The target is a DinB-like domain-containing protein: MVPDARTRIAIGTHETHLITEFLRGGVREWMLDIGTQALGEGPFRREPPTPLELENAIEHVENAVMPLLRQMPPGSQLVTADAPARELHRLVHEREAHGALLLIDDIEQVFNQLVAVSLGRPAASAGLPVRAEFAAYVLILRETMHHLGFASLTLLPVSSR

The starting minibinder is: DPTIDDLREEVAETPDSDIPRLEFLLSTAEVSLILVEAQGGPEAAEMARELRAIIERTEAKLARGQ

Folding the sequences together gives this model.
């Protein structure tokens, strides 16, 4: 089934851009003041982030994305060209061969591992990058997909040209 | 499938010179192929064949428009 609309997400350092394009034409876009270094009180201060930092960031991102729910078209397919999403896909697909697709469950599992790392699990034993920006990326992506009802994320093909 | 037919029609109706529109339609076809292949089964195989044809046509149009 071809989706009637496609939503591209670009999670930057200080802004998150959502652009929905419709098959029949038309564009809607939103710019949110959230990013990997803009989580309410700025970037995460610790690596790994503390549980309090994660909780505060979750609340901040939730408050930024929830107003979009009634504005977003239902059933659009989420897509991204973000490099950290490719890194996330590689982490998930070490154990399964799915082309360029990440399910919300895949992202939830990685996020749950990040929470465990914040509580003391060594990041190396979870196979996770230790970078605070990666944790922020996954947090923003997970909150956005969860609250706006995206079941999956498709990675855009990369053009070398 | 009406949605695949809609995509085919949009590609056919878009001039070769409208590069941004063709790039969007190509991306939509490629995303659709990923979703269809994730489903699997004989209906998915037929839809995948149709989508690959649409991708090929859209790529040809892009090449002519550059």
């Amino acid at each position: 089934m071809v989706p009637d609309a496609r939503t591209r997400i670009a999670i930057g350092t200080h802004e998150t851009h959502l652009i929905t394009e419709f098959l029949r034409g038309g564009v809607r876009e939103w710019m949110l003041d959230i990013g990997t270094q803009a989580l309410g009180e700025g970037p995460f201060r610790r690596e790994p982030p503390t549980p309090l930092e994660l909780e505060n960031a979750i609340e901040h991102v939730e408050n930024a994305v929830m107003p979009l729910l009634r504005q977003m078209p239902p059933g659009s397919q989420l897509v991204t060209a973000d490099a950290p999403a490719r890194e996330l896909h590689r982490l998930v697909h070490e154990r399964e061969a799915h082309g360029a697709l990440l399910l919300i469950d895949d992202i939830e599992q990685v996020f749950n591992q990040l929470v465990a790392v914040s509580l003391g699990r060594p990041a190396a034993s979870a196979g996770l990058p230790v970078r605070a920006e990666f944790a922020a990326y996954v947090l923003i992506l997970r909150e956005t997909m969860h609250h706006l009802g995206f079941a999956s994320l498709t990675l855009l093909p990369v053009s070398s040209r | 499938d009406p949605t695949i037919d809609d995509l085919r029609e949009e590609v056919a109706e878009t001039p070769d010179s409208d590069i941004p529109r063709l790039e969007f339609l190509l991306s939509t076809a490629e995303v659709s192929l990923i979703l269809v292949e994730a489903q699997g089964g004989p209906e998915a195989a037929e839809m995948a064949r149709e989508l690959r044809a649409i991708i090929e046509r859209t790529e040809a149009k892009l090449a002519r428009g550059q």

All structures here, and all verdicts on whether a change helps binding, are computed rather than measured.

The V31R variant is predicted to bind the target far worse than the starting design. V31, on helix 2 of the binder, rests against target Q77, V79 and T154, all in strands. With arginine there, no reliable bound arrangement emerges. The likely reason is that a long, charged side chain cannot fit where the compact valine sits. The starting design remains the parent sequence, on which the next mutant is built.

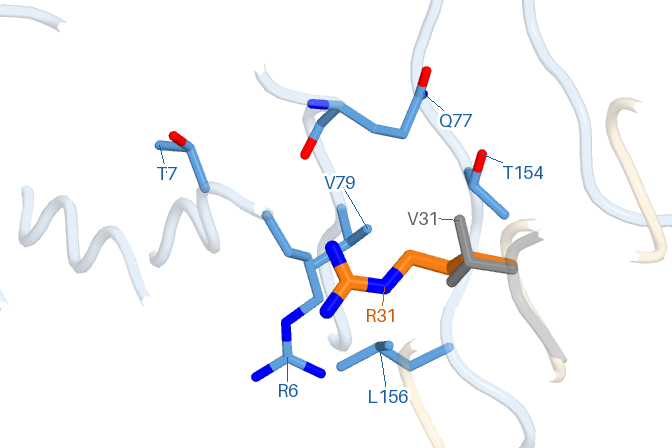
V31R laid onto the parent's pose, with the old side chain in gray, the new one in orange, and target residues including Q77, V79 and T154 in blue. Here and below, any dashes link polar atoms that lie close in one sampled model; some don't hold up in repeat predictions, and the text doesn't count them.

Applied to this binder, T3L is predicted to be neutral for binding. Threonine and leucine at this helix 1 position both touch target V2, so the extra hydrocarbon finds no new partner. Nearby, binder D6 loses its packing against target R24, and binder L7 leaves target V2. The change is not kept.

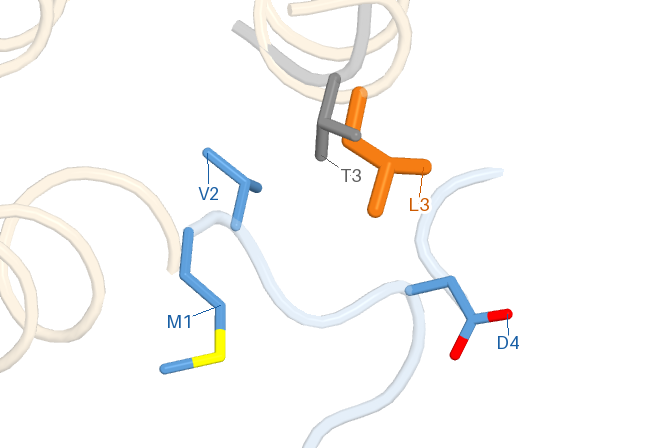
T3L beside target M1, V2 and D4.

Introducing D6Q into helix 1 increases the binder's predicted affinity. The aspartate lies against target R24 and forms a salt bridge with it. Glutamine gives up that charge pairing but, being longer, reaches both L23 and R24 of the target.

The neighbors also adjust. Binder D1 now touches target V2, while binder T3 hydrogen-bonds to that residue's backbone and meets target D4. In exchange, binder L7 loses target V2, and binder F24 loses target F22 and L23. The gain may reflect better seating of the binder's N-terminus as well as the glutamine's own contacts. This mutant becomes the parent sequence.

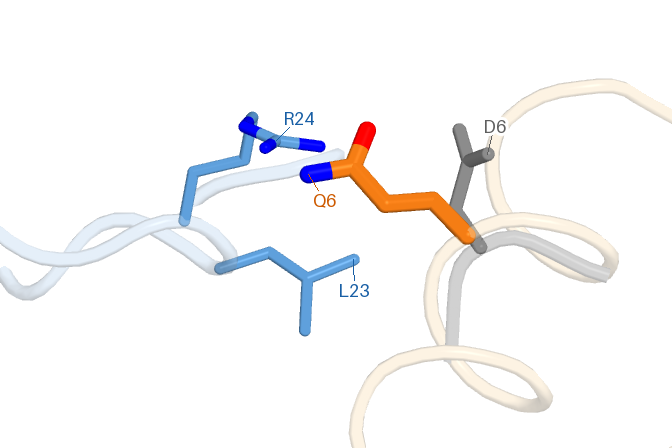
D6Q with target L23 and R24.

V31N is expected to weaken binding greatly. Valine's contacts with target Q77, V79 and T154 give way to a complex that cannot be modelled with confidence. Asparagine is much smaller than arginine, but its amide still extends farther than valine does, and it may be buried without suitable hydrogen-bond partners. The parent sequence keeps valine.

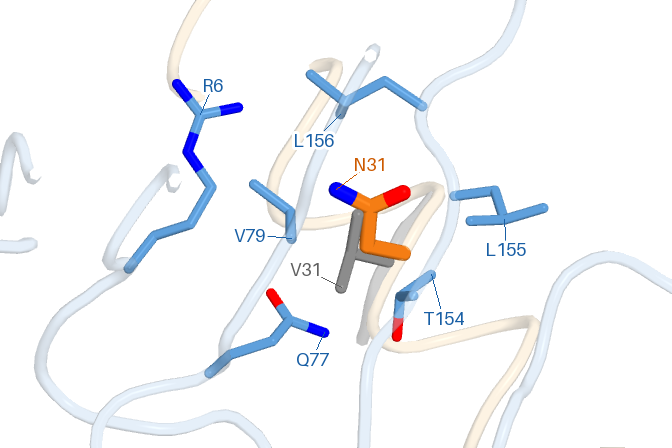
V31N among target R6, Q77, V79 and T154.

The D1W variant binds far worse in the prediction. D1, in the loop at the binder's N-terminus, leans on target V2, whereas the tryptophan mutant has no dependable placement on the target. A bulky ring or the loss of charge might unsettle this end of the interface, but there are no contacts to show how. The change is dropped.

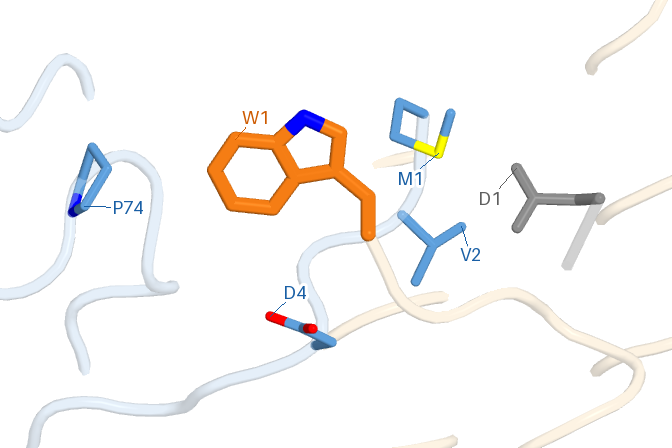
D1W laid onto the parent's pose, near target M1, V2, D4 and P74.

In helix 3, M47L is predicted to make little difference to binding. The methionine only grazes target V2, and leucine makes no consistent contact. Exchanging one hydrophobic side chain for another seems to matter little at the fringe of the interface, and the parent sequence stands.

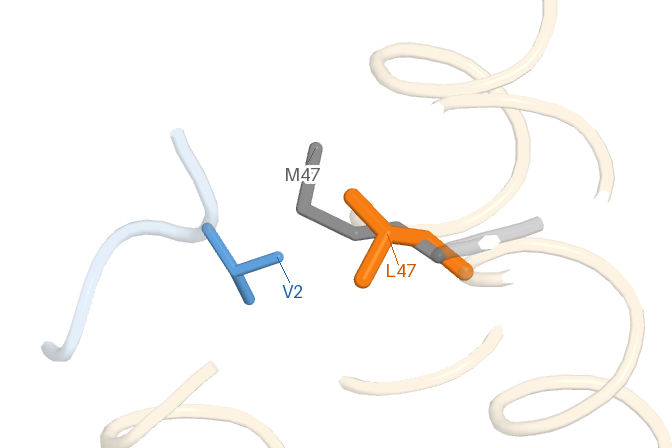
M47L with target V2.

Placing T3F in the binder lowers its computed affinity. Threonine hydrogen-bonds to the backbone of target V2 and sits against target V2 and D4. Phenylalanine keeps target D4 and reaches target L23, but loses both interactions with V2. Binder D1 and I4 let go of that valine too. New contacts from binder F24 to target F22 and from binder L35 to target L101 apparently do not repay the lost hold on the target's N-terminus. Threonine stays.

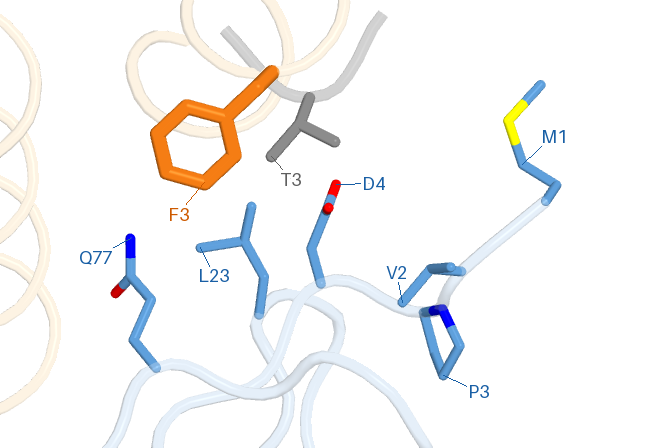
T3F near target V2, P3, D4 and L23.

E37N, on helix 2, is expected to weaken binding. Neither side chain touches the target consistently, so direct contacts do not explain the result. Elsewhere, binder D1 and T3 lose target V2 and D4 respectively, while binder F24 gains target F22 and L23 and binder S32 gains target V2. The effect may be indirect, and the change is set aside.

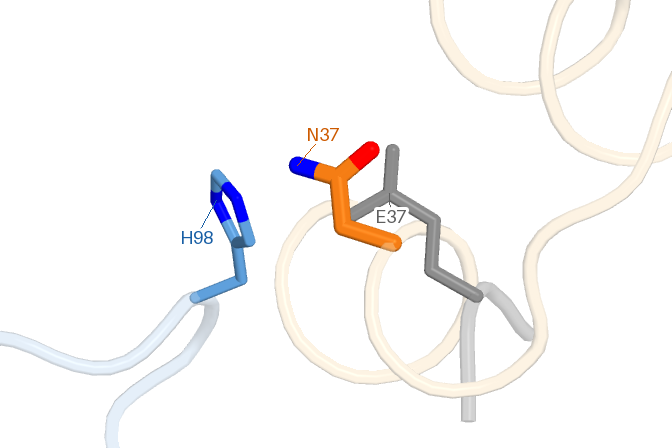
E37N with target H98.

The V31S variant is predicted to bind far better. Where valine simply rests on target Q77, V79 and T154, serine hydrogen-bonds to target R6 and Q77, and its backbone makes a further hydrogen bond to Q77. Along the same helix, the backbone of binder S27 gains a hydrogen bond to target R6 and binder I34 reaches target A100, although binder F24 no longer touches R6.

Compare the residues tried here. Polarity alone cannot be the answer, since arginine and asparagine are polar too. The site appears to need a short side chain, and to reward one whose hydroxyl can pair with the polar groups around it. V31S joins D6Q in the parent sequence.

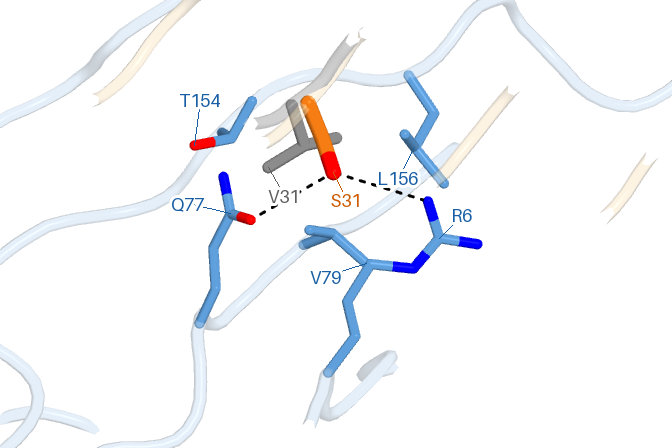
V31S among target R6, Q77, V79 and T154.

Applied to this new parent, T3L is predicted to be strongly detrimental to binding. Leucine touches target V2, P3 and D4, but threonine's hydrogen bond to the V2 backbone is gone. Binder D1 also loses its own hydrogen bond and packing with target V2, while binder S32 picks up a contact there.

Recall that the same change is neutral in the starting design, where T3 has no such hydrogen bond to lose. Its cost probably depends on what the threonine is already doing. The mutant is discarded.

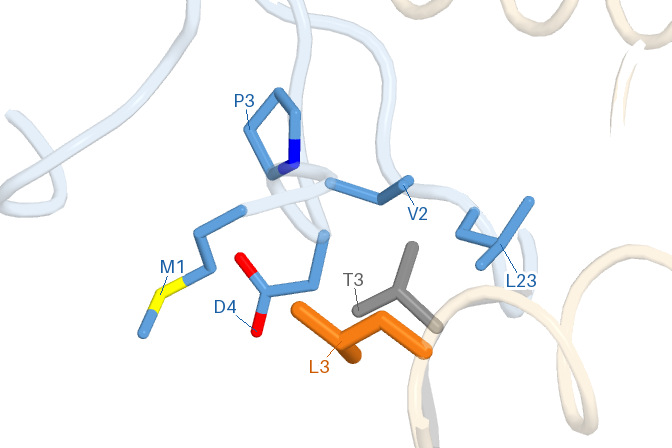
T3L alongside target V2, P3, D4 and L23.

Introducing T28F into helix 2 raises the modelled affinity. Threonine only brushes target R6, whereas phenylalanine spreads across target D4, A5, R6 and L23. Binder T3 also gains a contact with target P3. The ring plausibly fills space that threonine leaves open, offering a broad face to the target's leucine and the hydrocarbon part of its arginine. The change is carried into the parent sequence.

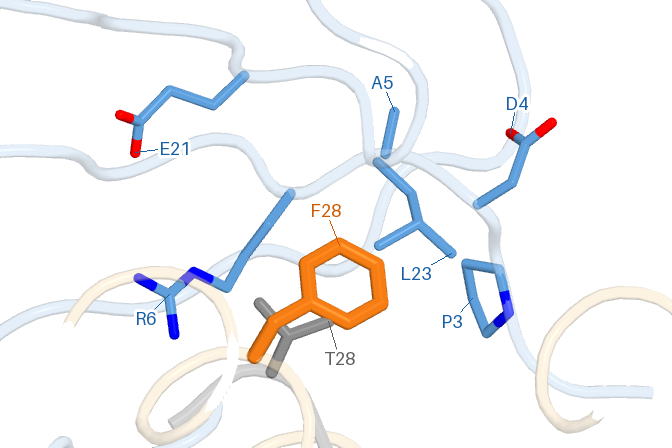
T28F with target D4, A5, R6 and L23.

F28N is expected to reduce binding. The ring's contacts with target D4, A5, R6 and L23 shrink to glancing ones with R6 and L23. Asparagine, like threonine, is small and polar, which supports the idea that this position benefits from a large nonpolar surface. Phenylalanine is retained.

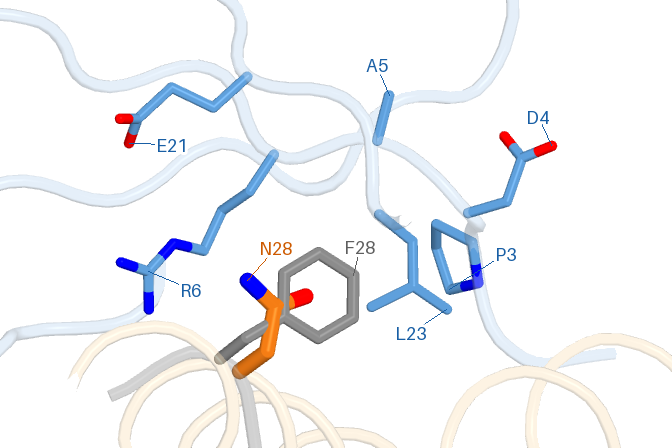
F28N near target D4, A5, R6 and L23.

The L25D variant is predicted to bind about as well as its parent. Both residues at this helix 2 position merely skim target L23, and binder F24 gains a contact with that leucine. A charge is presumably tolerated because the position is hardly buried by the target. The change is not adopted.

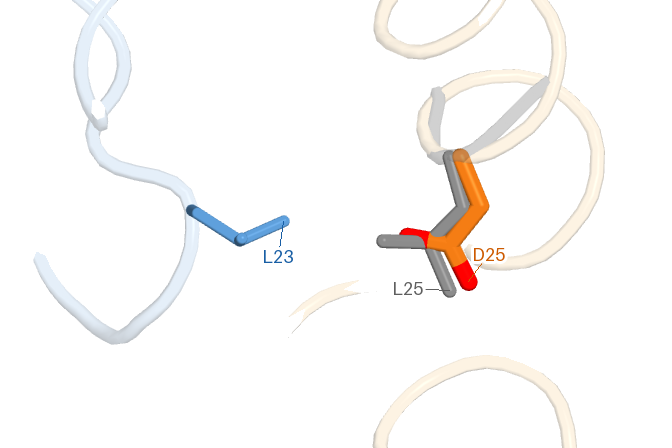
L25D beside target L23.

One residue earlier in the helix, F24I is predicted to harm binding. Phenylalanine lies against E21 in a target strand, while isoleucine keeps no regular contact with the target. The shorter, branched side chain probably cannot span the gap, so being hydrophobic is not enough here. The parent sequence keeps F24.

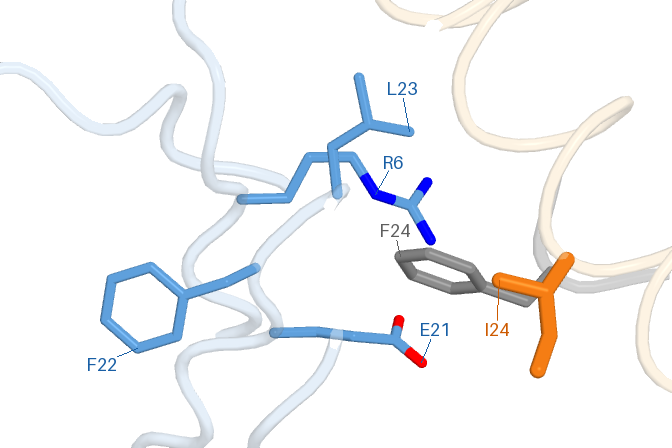
F24I with target R6, E21, F22 and L23.

Introducing E59Y into helix 3 leaves the computed affinity essentially unchanged. Neither glutamate nor tyrosine has a lasting contact with the target, so the added ring appears to have nothing to work with. The parent sequence is unaltered.

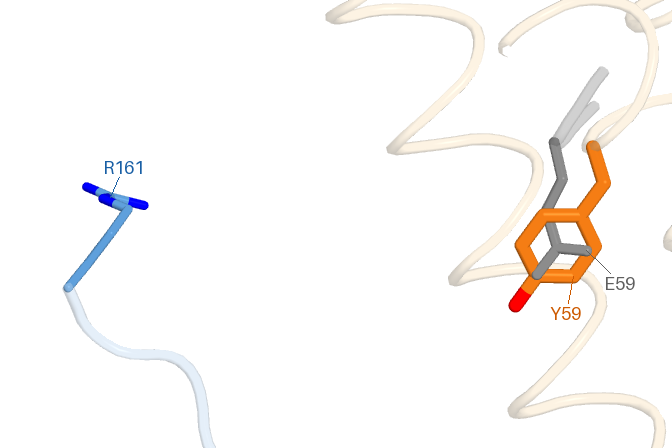
E59Y with target R161.

D1W, made in the current parent, is expected to leave binding about as it is. The aspartate touches target V2 and hydrogen-bonds to its backbone, and tryptophan maintains neither interaction. The same change is very costly in the earlier parent. Perhaps binder S31 and F28 now anchor helix 2 well enough to make the first residue dispensable, though their separate roles in this tolerance are untested. Aspartate stays.

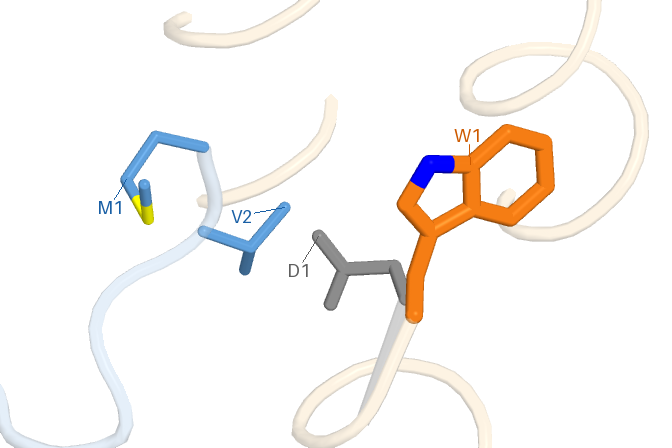
D1W beside target M1 and V2.

The best design overall carries D6Q, T28F and V31S. It is predicted to bind far better than the starting design, and its interface is modelled with confidence.

Its sequence is: DPTIDQLREEVAETPDSDIPRLEFLLSFAESSLILVEAQGGPEAAEMARELRAIIERTEAKLARGQ

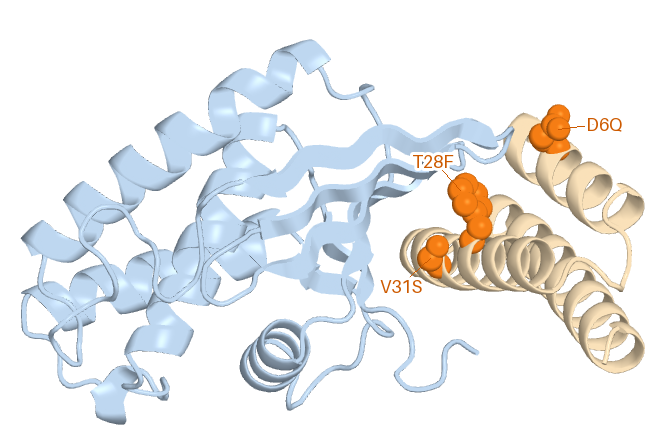
The whole final complex, with the target in pale blue, the binder in pale orange, and the side chains changed by D6Q, T28F and V31S as orange spheres.

Against this target, the predictions favor a binder that lays helix 2 on the strands and uses helix 1 to hold the neighboring loops. On helix 2, they favor serine at position 31, hydrogen-bonding to target R6 and Q77, with binder S27 also engaging R6. Position 28 does best with a broad aromatic ring over target D4, A5, R6 and L23, and position 24 with a phenylalanine that reaches target E21. Farther along, binder I34 meets target A100, L101 and T154, and binder L35 meets target P3 and Q77, though no mutant tests either.

On helix 1, the predictions favor threonine at position 3, bonded to the backbone of target V2, and glutamine at position 6, against target L23 and R24. They argue against longer polar side chains at binder position 31, small polar ones at 28, isoleucine at 24, and large hydrophobic residues that cost position 3 its hydrogen bond. Asparagine at 37 is also disfavored, for unclear reasons, and tryptophan at 1 is neutral at best. The changes tried at 25, 47 and 59, where the binder has little or no contact with the target, bring no predicted gain.